A phenylalanine on one of the target's helices lay at the center of the binding site, with other aromatic side chains beside it and lysine and arginine around the rim. The target was an Hpt domain-containing protein from Pseudomonas, and the binder was a nanobody of 119 residues.

Target sequence: MVFFNRGCLEAVTKGERLAQYDLLAALLESGREDYAKLQVYLKKPDRTELREFSSKLRGVALVVGSEFLVKACVRLEKACASPDSNLEQIYRDGHFLKFNMEVFERAISAELASRN

Starting nanobody sequence: QVKLQESGGGLVQPGGSLRLSCASSVPVSSIDGMGWYRQAPGKQRELVAGINIGGILVYADSVKGRFTISRDDAKNTVFLQMNSLTTEDTAVYYCNAFYDEDDEINMYWGQGTQVTVSS

Co-folded model of the target and the binder:
Amino acid sequence: MVFFNRGCLEAVTKGERLAQYDLLAALLESGREDYAKLQVYLKKPDRTELREFSSKLRGVALVVGSEFLVKACVRLEKACASPDSNLEQIYRDGHFLKFNMEVFERAISAELASRN
Amino acid sequence: QVKLQESGGGLVQPGGSLRLSCASSVPVSSIDGMGWYRQAPGKQRELVAGINIGGILVYADSVKGRFTISRDDAKNTVFLQMNSLTTEDTAVYYCNAFYDEDDEINMYWGQGTQVTVSS
Repeated sequence: MVFFNRGCLEAVTKGERLAQYDLLAALLESGREDYAKLQVYLKKPDRTELREFSSKLRGVALVVGSEFLVKACVRLEKACASPDSNLEQIYRDGHFLKFNMEVFERAISAELASRN
Repeated sequence: QVKLQESGGGLVQPGGSLRLSCASSVPVSSIDGMGWYRQAPGKQRELVAGINIGGILVYADSVKGRFTISRDDAKNTVFLQMNSLTTEDTAVYYCNAFYDEDDEINMYWGQGTQVTVSS
């Protein structure tokens, strides 16, 4: 599967189908809210805000086993923490995270649709 | 440095098909993420189809089953095959790509290609 680990989903929900559906729906809703926040942050990038945002999102991505989303979060965290990174690099890493969040949203939506 | 050039847009009747191409000046096999976006008049730009470096494909719900993204490494090109087009598919279509060079991610956009679905 594309951007999340079904084994992680199974483990967290103990295999219960309704619990899996509810978790996926919650992930979709919170993911869309976080996506909207990232879009606002990228208009006026701030290292501290973006570092905190990406750190929190990385935690969620680890729980659901989204390796590509974790990688994108780590890149942005690293850029925000590095004194050698400029705002252009932070902007590019932020947009890379945005792309991976878009892909994640598509993957969750597809999984929910397949369960109807 | 990296250049993306879309082609294949045009005018088509409802129910018709188009194939968009996004030619890259660097190997598409080394690109960390690539997506087709579209922007209809008065709407926000949205990801229509995406492919990552691992070859994982995603689609917007509105195009699933009708559109296919593919990659041809020999031609350095990513394609979007669009079937069963409706007027709701009318938009400018953009390709977007991310390329990792020396631990720095770079982002590139094409200029866009117009797709118009009209009787």

Every structure and outcome described here was computed, and none was measured. Residues are numbered sequentially along each chain, not by an antibody numbering scheme.

That phenylalanine was the target's Phe96. In the starting model, the binder's CDR3 loop covered it and reached the target's Arg75 and Arg92. CDR2 lay against the target's Phe3, Phe68 and Val103, while framework residues Tyr37 and Leu47 met the target's Glu102 and Arg106. Each candidate carried one edit to the parent, meaning the best design up to that point.

## Candidate 1: D100E

With D100E in CDR3, predicted binding was essentially unchanged. The binder's Asp100 had formed a salt bridge with the target's Arg75, and the longer glutamate kept it while also reaching the target's Lys71. Either acid appeared to suit this basic patch, but the extra pairing brought no clear advantage. The parent was retained.

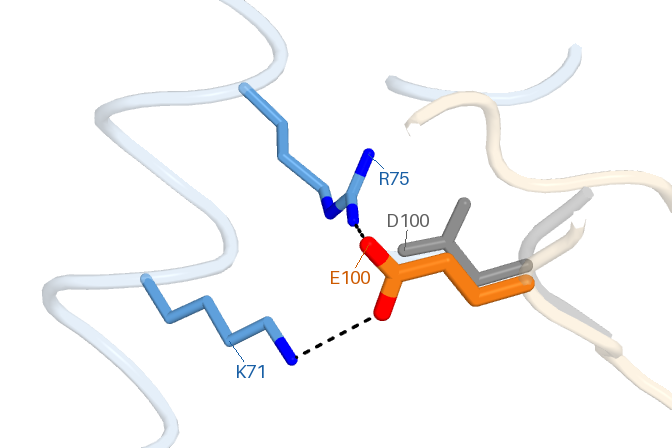
D100E is shown with the target's Lys71 and Arg75, with the old side chain in gray, the new one in orange and target residues in blue. Each close-up shows one of several predicted models, with close polar atoms joined by dashes; the discussion ignores those that don't recur across predictions.

## Candidate 2: G33S

Applied to CDR1, G33S was predicted to be neutral for binding. Glycine had only grazed the target's Phe99, whereas serine packed against it. Elsewhere, the binder's Tyr37 and Leu47 lost their hydrogen bonds to the target's Glu102 and Arg106. Gains and losses may have canceled, and the edit was not kept.

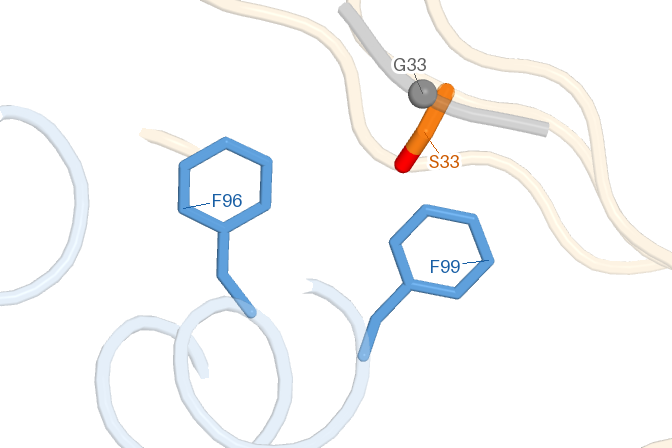
G33S is shown with the target's Phe96 and Phe99.

## Candidate 3: L57I

Next came L57I in CDR2, which improved predicted binding. Neither leucine nor isoleucine made steady contact with the target, so any effect was probably indirect. The binder's neighboring Val58 gained packing against the target's Ala107, and its Met107 against the target's Tyr91. Isoleucine, which branches close to the backbone, may have adjusted how this segment sat. This candidate became the parent.

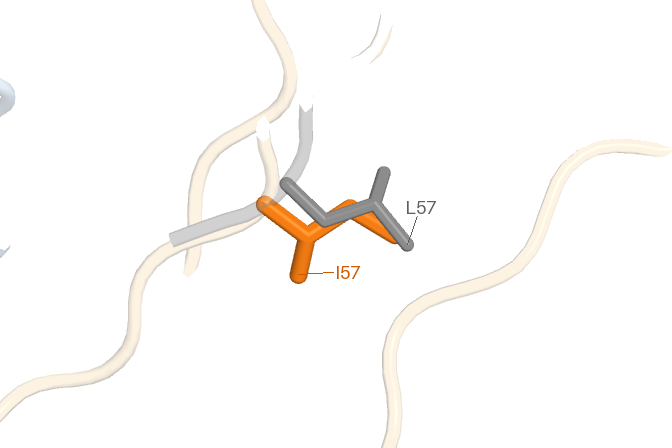
L57I is shown, with no target residue near enough to be drawn.

## Candidate 4: M107E

When M107E was made in CDR3, modelled binding improved. Methionine had packed against the target's Tyr91 and His95, while glutamate only brushed His95. The binder's adjacent Asn106, however, gained a hydrogen bond to the target's Arg92. The loop may have settled more favorably, although the contacts did not fully explain the gain. The edit was carried forward.

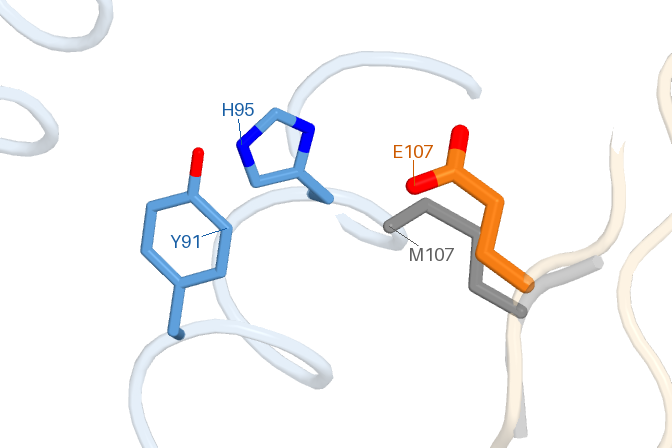
M107E is shown with the target's Tyr91 and His95.

## Candidate 5: V58A

In CDR2, V58A was predicted to be highly detrimental to binding. Valine had packed against the target's Val103, Arg106 and Ala107, and the smaller alanine no longer reached Ala107. The binder's Tyr37, Asn52 and Ile53 also lost packing contacts. Valine's branched hydrocarbon probably filled a space that helped seat the surrounding surface, and it stayed in the parent.

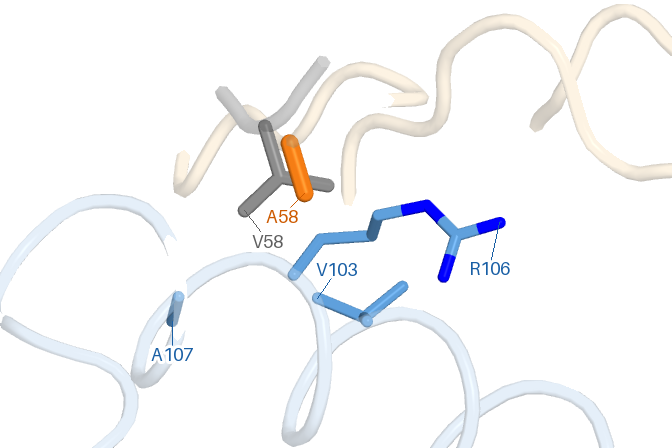
V58A is shown with the target's Val103, Arg106 and Ala107.

## Candidate 6: Y59R

The neighboring edit, Y59R, made predicted binding far worse. Both tyrosine and arginine made only glancing contact with the target's Arg106. The binder's Asp32 and Asp100 gained salt bridges to the target's Lys71, but the framework lost its hydrogen bonds to the target's Glu102 and Arg106. A positive charge near Arg106 may have unsettled that side of the interface. The edit was discarded.

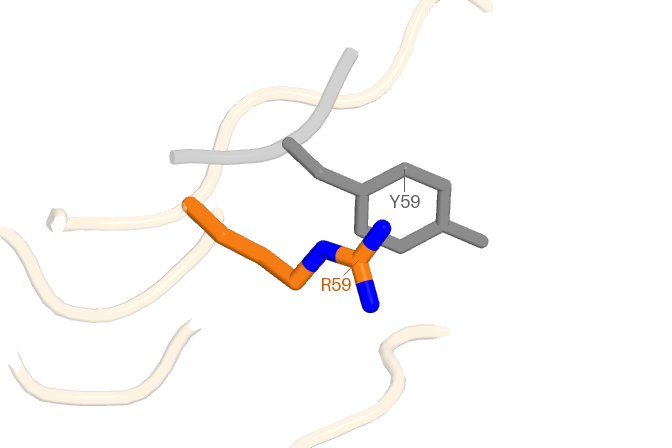
Y59R is shown, with no target residue close enough to appear.

## Candidate 7: I56A

Once I56A was introduced into CDR2, binding was expected to improve. Isoleucine had lain against the target's Met1, Val2 and Phe3, of which alanine kept only Phe3. Meanwhile, the binder's Val58 gained contact with Phe3, its Asp32 formed a salt bridge with the target's Lys71, and its Asp103 made a backbone hydrogen bond with the target's Arg75. Less bulk beside the target's N-terminus may have allowed a better overall fit. This candidate became the parent.

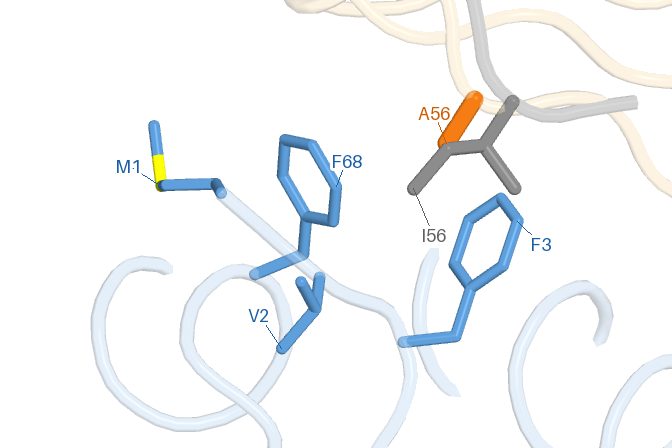
I56A is shown with the target's Met1, Val2, Phe3 and Phe68.

## Candidate 8: D32N

Applied to CDR1, D32N was computed to have little effect on binding. Asparagine, similar in shape to aspartate but uncharged, still packed against the target's Phe96 and gave up the salt bridge to the target's Lys71. That pairing evidently contributed little, as is common for charges exposed to water. The parent kept Asp32.

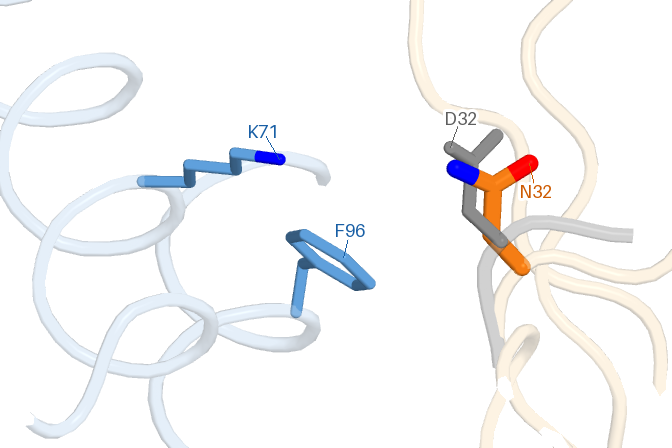
D32N is shown with the target's Lys71 and Phe96.

## Candidate 9: I105R

The CDR3 edit I105R sharply worsened predicted binding. Isoleucine had packed against the target's Arg75, Arg92, Asp93 and Phe96, with a backbone hydrogen bond to Arg92. With arginine, no reliable bound arrangement emerged, so its contacts could not be assessed. A long, charged side chain was probably a poor substitute for compact hydrocarbon beside an aromatic ring and the target's own arginines. Ile105 was retained.

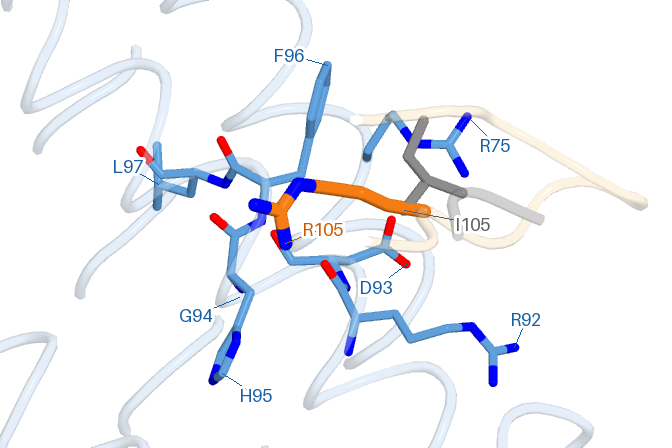
I105R is overlaid on the parent's pose, with target residues including Arg75, Arg92, Asp93 and Phe96.

## Candidate 10: V58N

When V58N was made in CDR2, modelled binding was severely compromised. Valine had by then been packing against the target's Phe3, Val103, Arg106 and Ala107, whereas asparagine merely skimmed the target's Glu102 and Arg106. The binder shifted, and its Tyr37 and Leu47 lost their hold on Glu102. Together with V58A, this suggested that the position needed both sufficient bulk and nonpolar character. The parent stood.

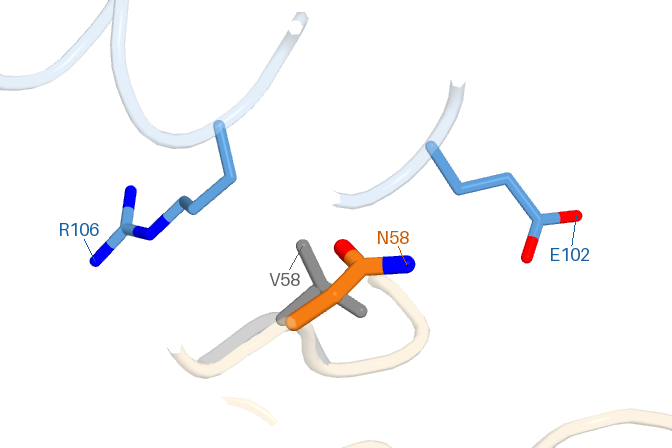
V58N is shown with the target's Glu102 and Arg106, with the parent overlaid on the new pose.

## Candidate 11: E104R

In CDR3, E104R was predicted to be roughly neutral for binding. Glutamate had formed a salt bridge with the target's Arg92, and arginine placed a like charge near it instead. The contacts alone did not explain this tolerance, though flexible side chains at an interface's edge can often turn toward water. The edit was not adopted.

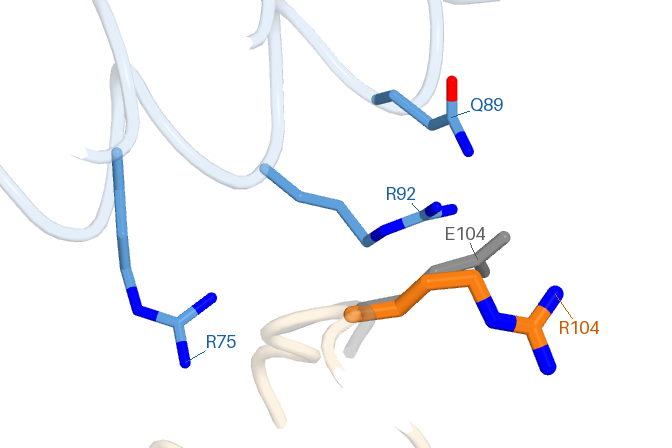
E104R is shown with the target's Arg75, Gln89 and Arg92.

## Candidate 12: D103Y

The adjacent edit, D103Y, greatly weakened predicted binding. The binder's Asp103 had made a backbone hydrogen bond with the target's Arg75, which tyrosine scarcely touched. Since that bond involved the backbone, the side chain's influence may have been indirect, with a small acid supporting the loop's shape better than a large ring. Aspartate remained.

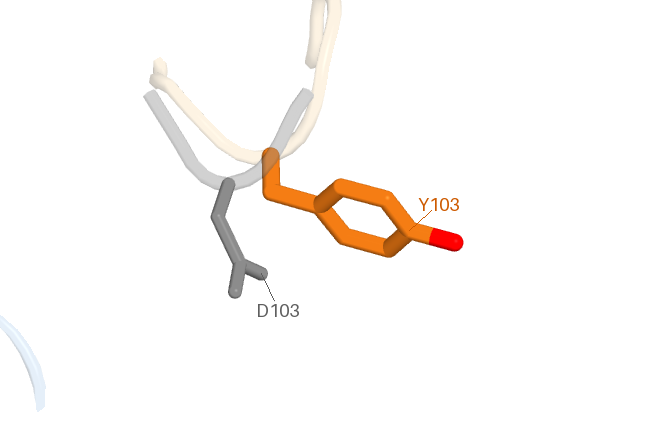
D103Y is shown, with no target residue within drawing range.

## Candidate 13: D100Y

With D100Y in CDR3, predicted binding was badly compromised. Aspartate had paired with the target's Arg75, and the tyrosine variant could not be placed on the target with confidence. Because glutamate had been tolerated here, the likely causes were loss of the negative charge, the bulk of the ring, or both. The parent was unchanged.

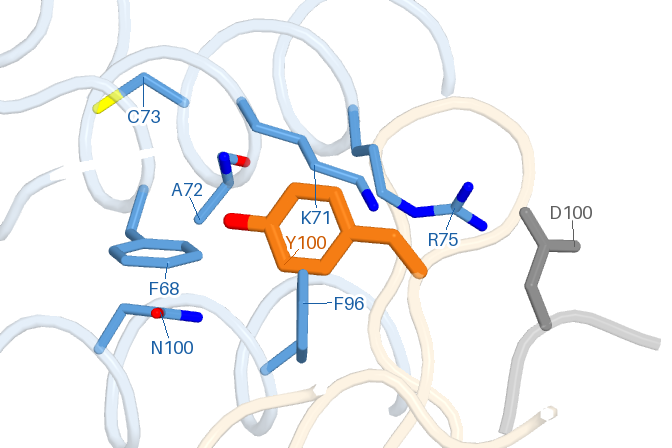
D100Y is overlaid on the parent's pose, with target residues including Phe68, Lys71, Arg75 and Phe96.

## Candidate 14: G54W

Applied to CDR2, G54W was predicted to be very damaging to binding. Glycine had made slight contact with the target's Phe68, and with tryptophan the complex had no dependable pose. There may have been too little room for so large a ring, or the loop may have needed a backbone conformation that glycine adopts most easily. Gly54 was kept.

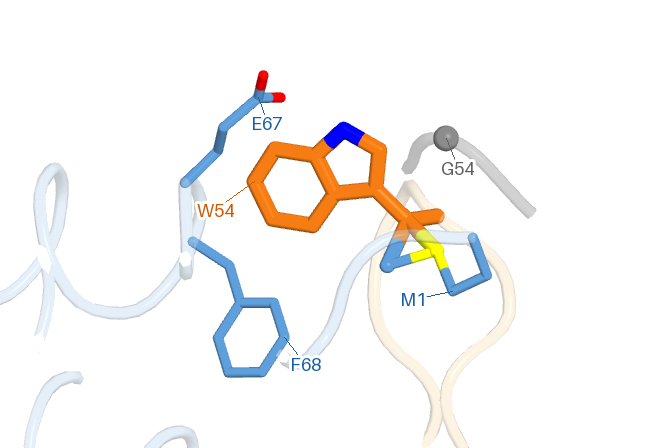
G54W is shown with the target's Met1, Glu67 and Phe68.

## Candidate 15: I105E

Another CDR3 edit, I105E, made modelled binding much worse. Glutamate formed a salt bridge with the target's Lys71 and a backbone hydrogen bond with its Arg75, and still packed against Arg75 and Phe96. However, isoleucine's contacts with the target's Arg92 and Asp93 disappeared, and the binder's Tyr37 and Leu47 lost packing. Since both charges had fared poorly, isoleucine's nonpolar shape was probably what mattered, and it was retained.

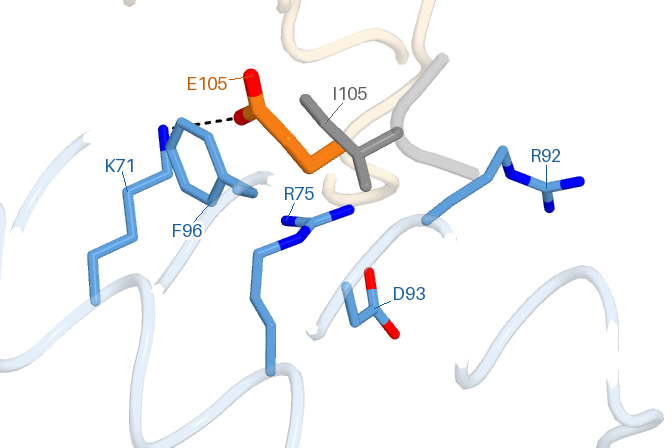
I105E is shown with the target's Lys71, Arg75, Arg92, Asp93 and Phe96.

## Candidate 16: F98M

When F98M was made in CDR3, binding was expected to suffer greatly. The binder's Phe98 had rested against the target's His95, Phe96 and Phe99, and the methionine variant yielded no trustworthy complex. Methionine is hydrophobic but flexible, and probably could not replace a flat, rigid face among these rings. The edit was dropped.

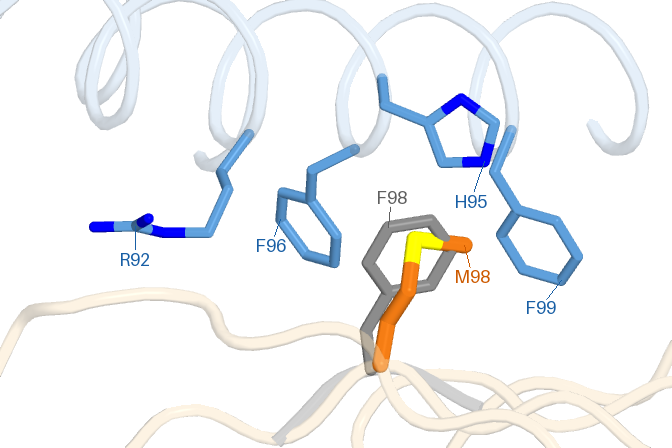
F98M is shown with the target's Arg92, His95, Phe96 and Phe99.

## Candidate 17: F98V

At the same position, F98V was predicted to be strongly detrimental to binding. The phenylalanine's packing against the target's His95, Phe96 and Phe99 again gave way to an uncertain pose. Neither a flexible nor a branched hydrophobic side chain had substituted for it, suggesting a need for the ring's size and shape. The parent kept Phe98.

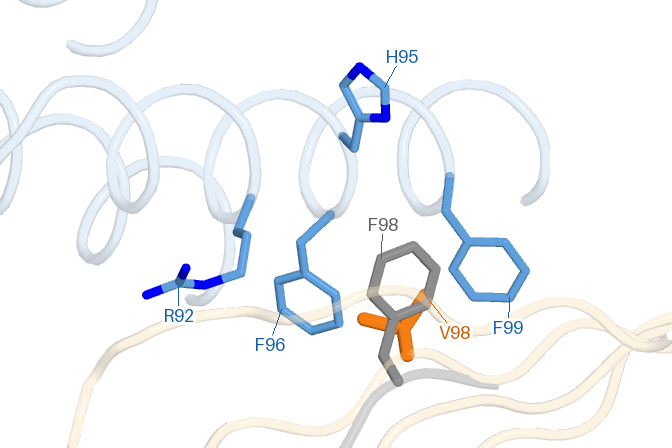
F98V is overlaid on the parent's pose, with the target's Arg92, His95, Phe96 and Phe99.

## Candidate 18: N52M

The CDR2 edit N52M improved predicted binding. Asparagine had packed against the target's Phe68 alone, while methionine also reached the target's Phe3, Phe99 and Val103. The binder's Ala56 gained contact with Phe68 as well. A long, pliable, nonpolar side chain plausibly filled this hydrophobic patch better than a short amide. The edit was carried forward.

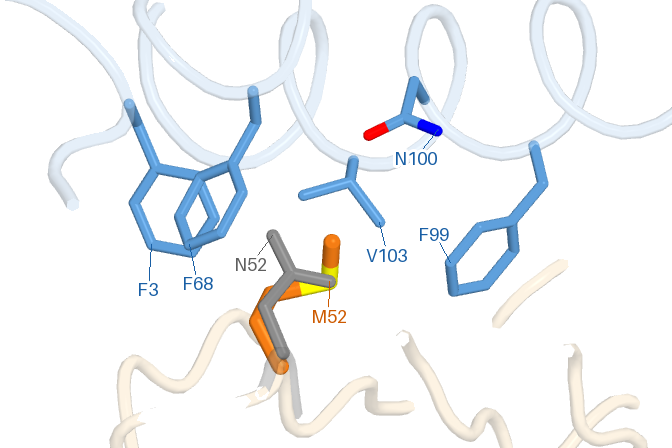
N52M is shown with the target's Phe3, Phe68, Phe99, Asn100 and Val103.

## What the target favored

The best design overall combined L57I, M107E, I56A and N52M. Its interface was modelled with confidence, and its predicted binding was far better than that of the starting nanobody.

Final nanobody sequence: QVKLQESGGGLVQPGGSLRLSCASSVPVSSIDGMGWYRQAPGKQRELVAGIMIGGAIVYADSVKGRFTISRDDAKNTVFLQMNSLTTEDTAVYYCNAFYDEDDEINEYWGQGTQVTVSS

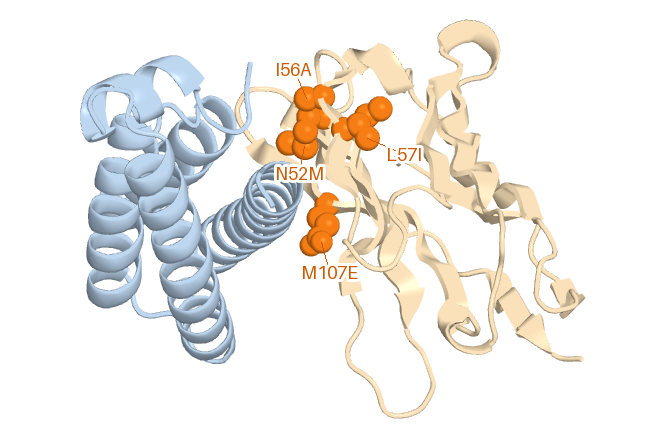
The final complex is shown with the target in pale blue, the binder in pale orange and the side chains that differ from the start as orange spheres.

The predictions favored a binder that covered the target's hydrophobic surface with well-fitted side chains. In CDR3, that meant an aromatic ring at position 98 against the target's His95, Phe96 and Phe99, and isoleucine at 105 beside Phe96. In CDR2, it meant methionine at 52 among the target's phenylalanines and valine at 58 against its Val103 and Ala107, with small residues at 54 and 56. Isoleucine at 57 and glutamate at 107 were also favored, apparently indirectly.

Around this core, the predictions favored an acid at binder position 100 and aspartate at 103, both facing the target's Arg75. The salt bridges from positions 32 and 104 appeared dispensable. Framework Tyr37 and Leu47 were never edited, but several poor candidates lost contacts between these residues and the target's Glu102 or Arg106.

The changes to avoid, according to the predictions, were a charge at binder position 105, loss of the ring at 98, a smaller or polar residue at 58, arginine at 59, and large aromatic side chains at 54, 100 or 103.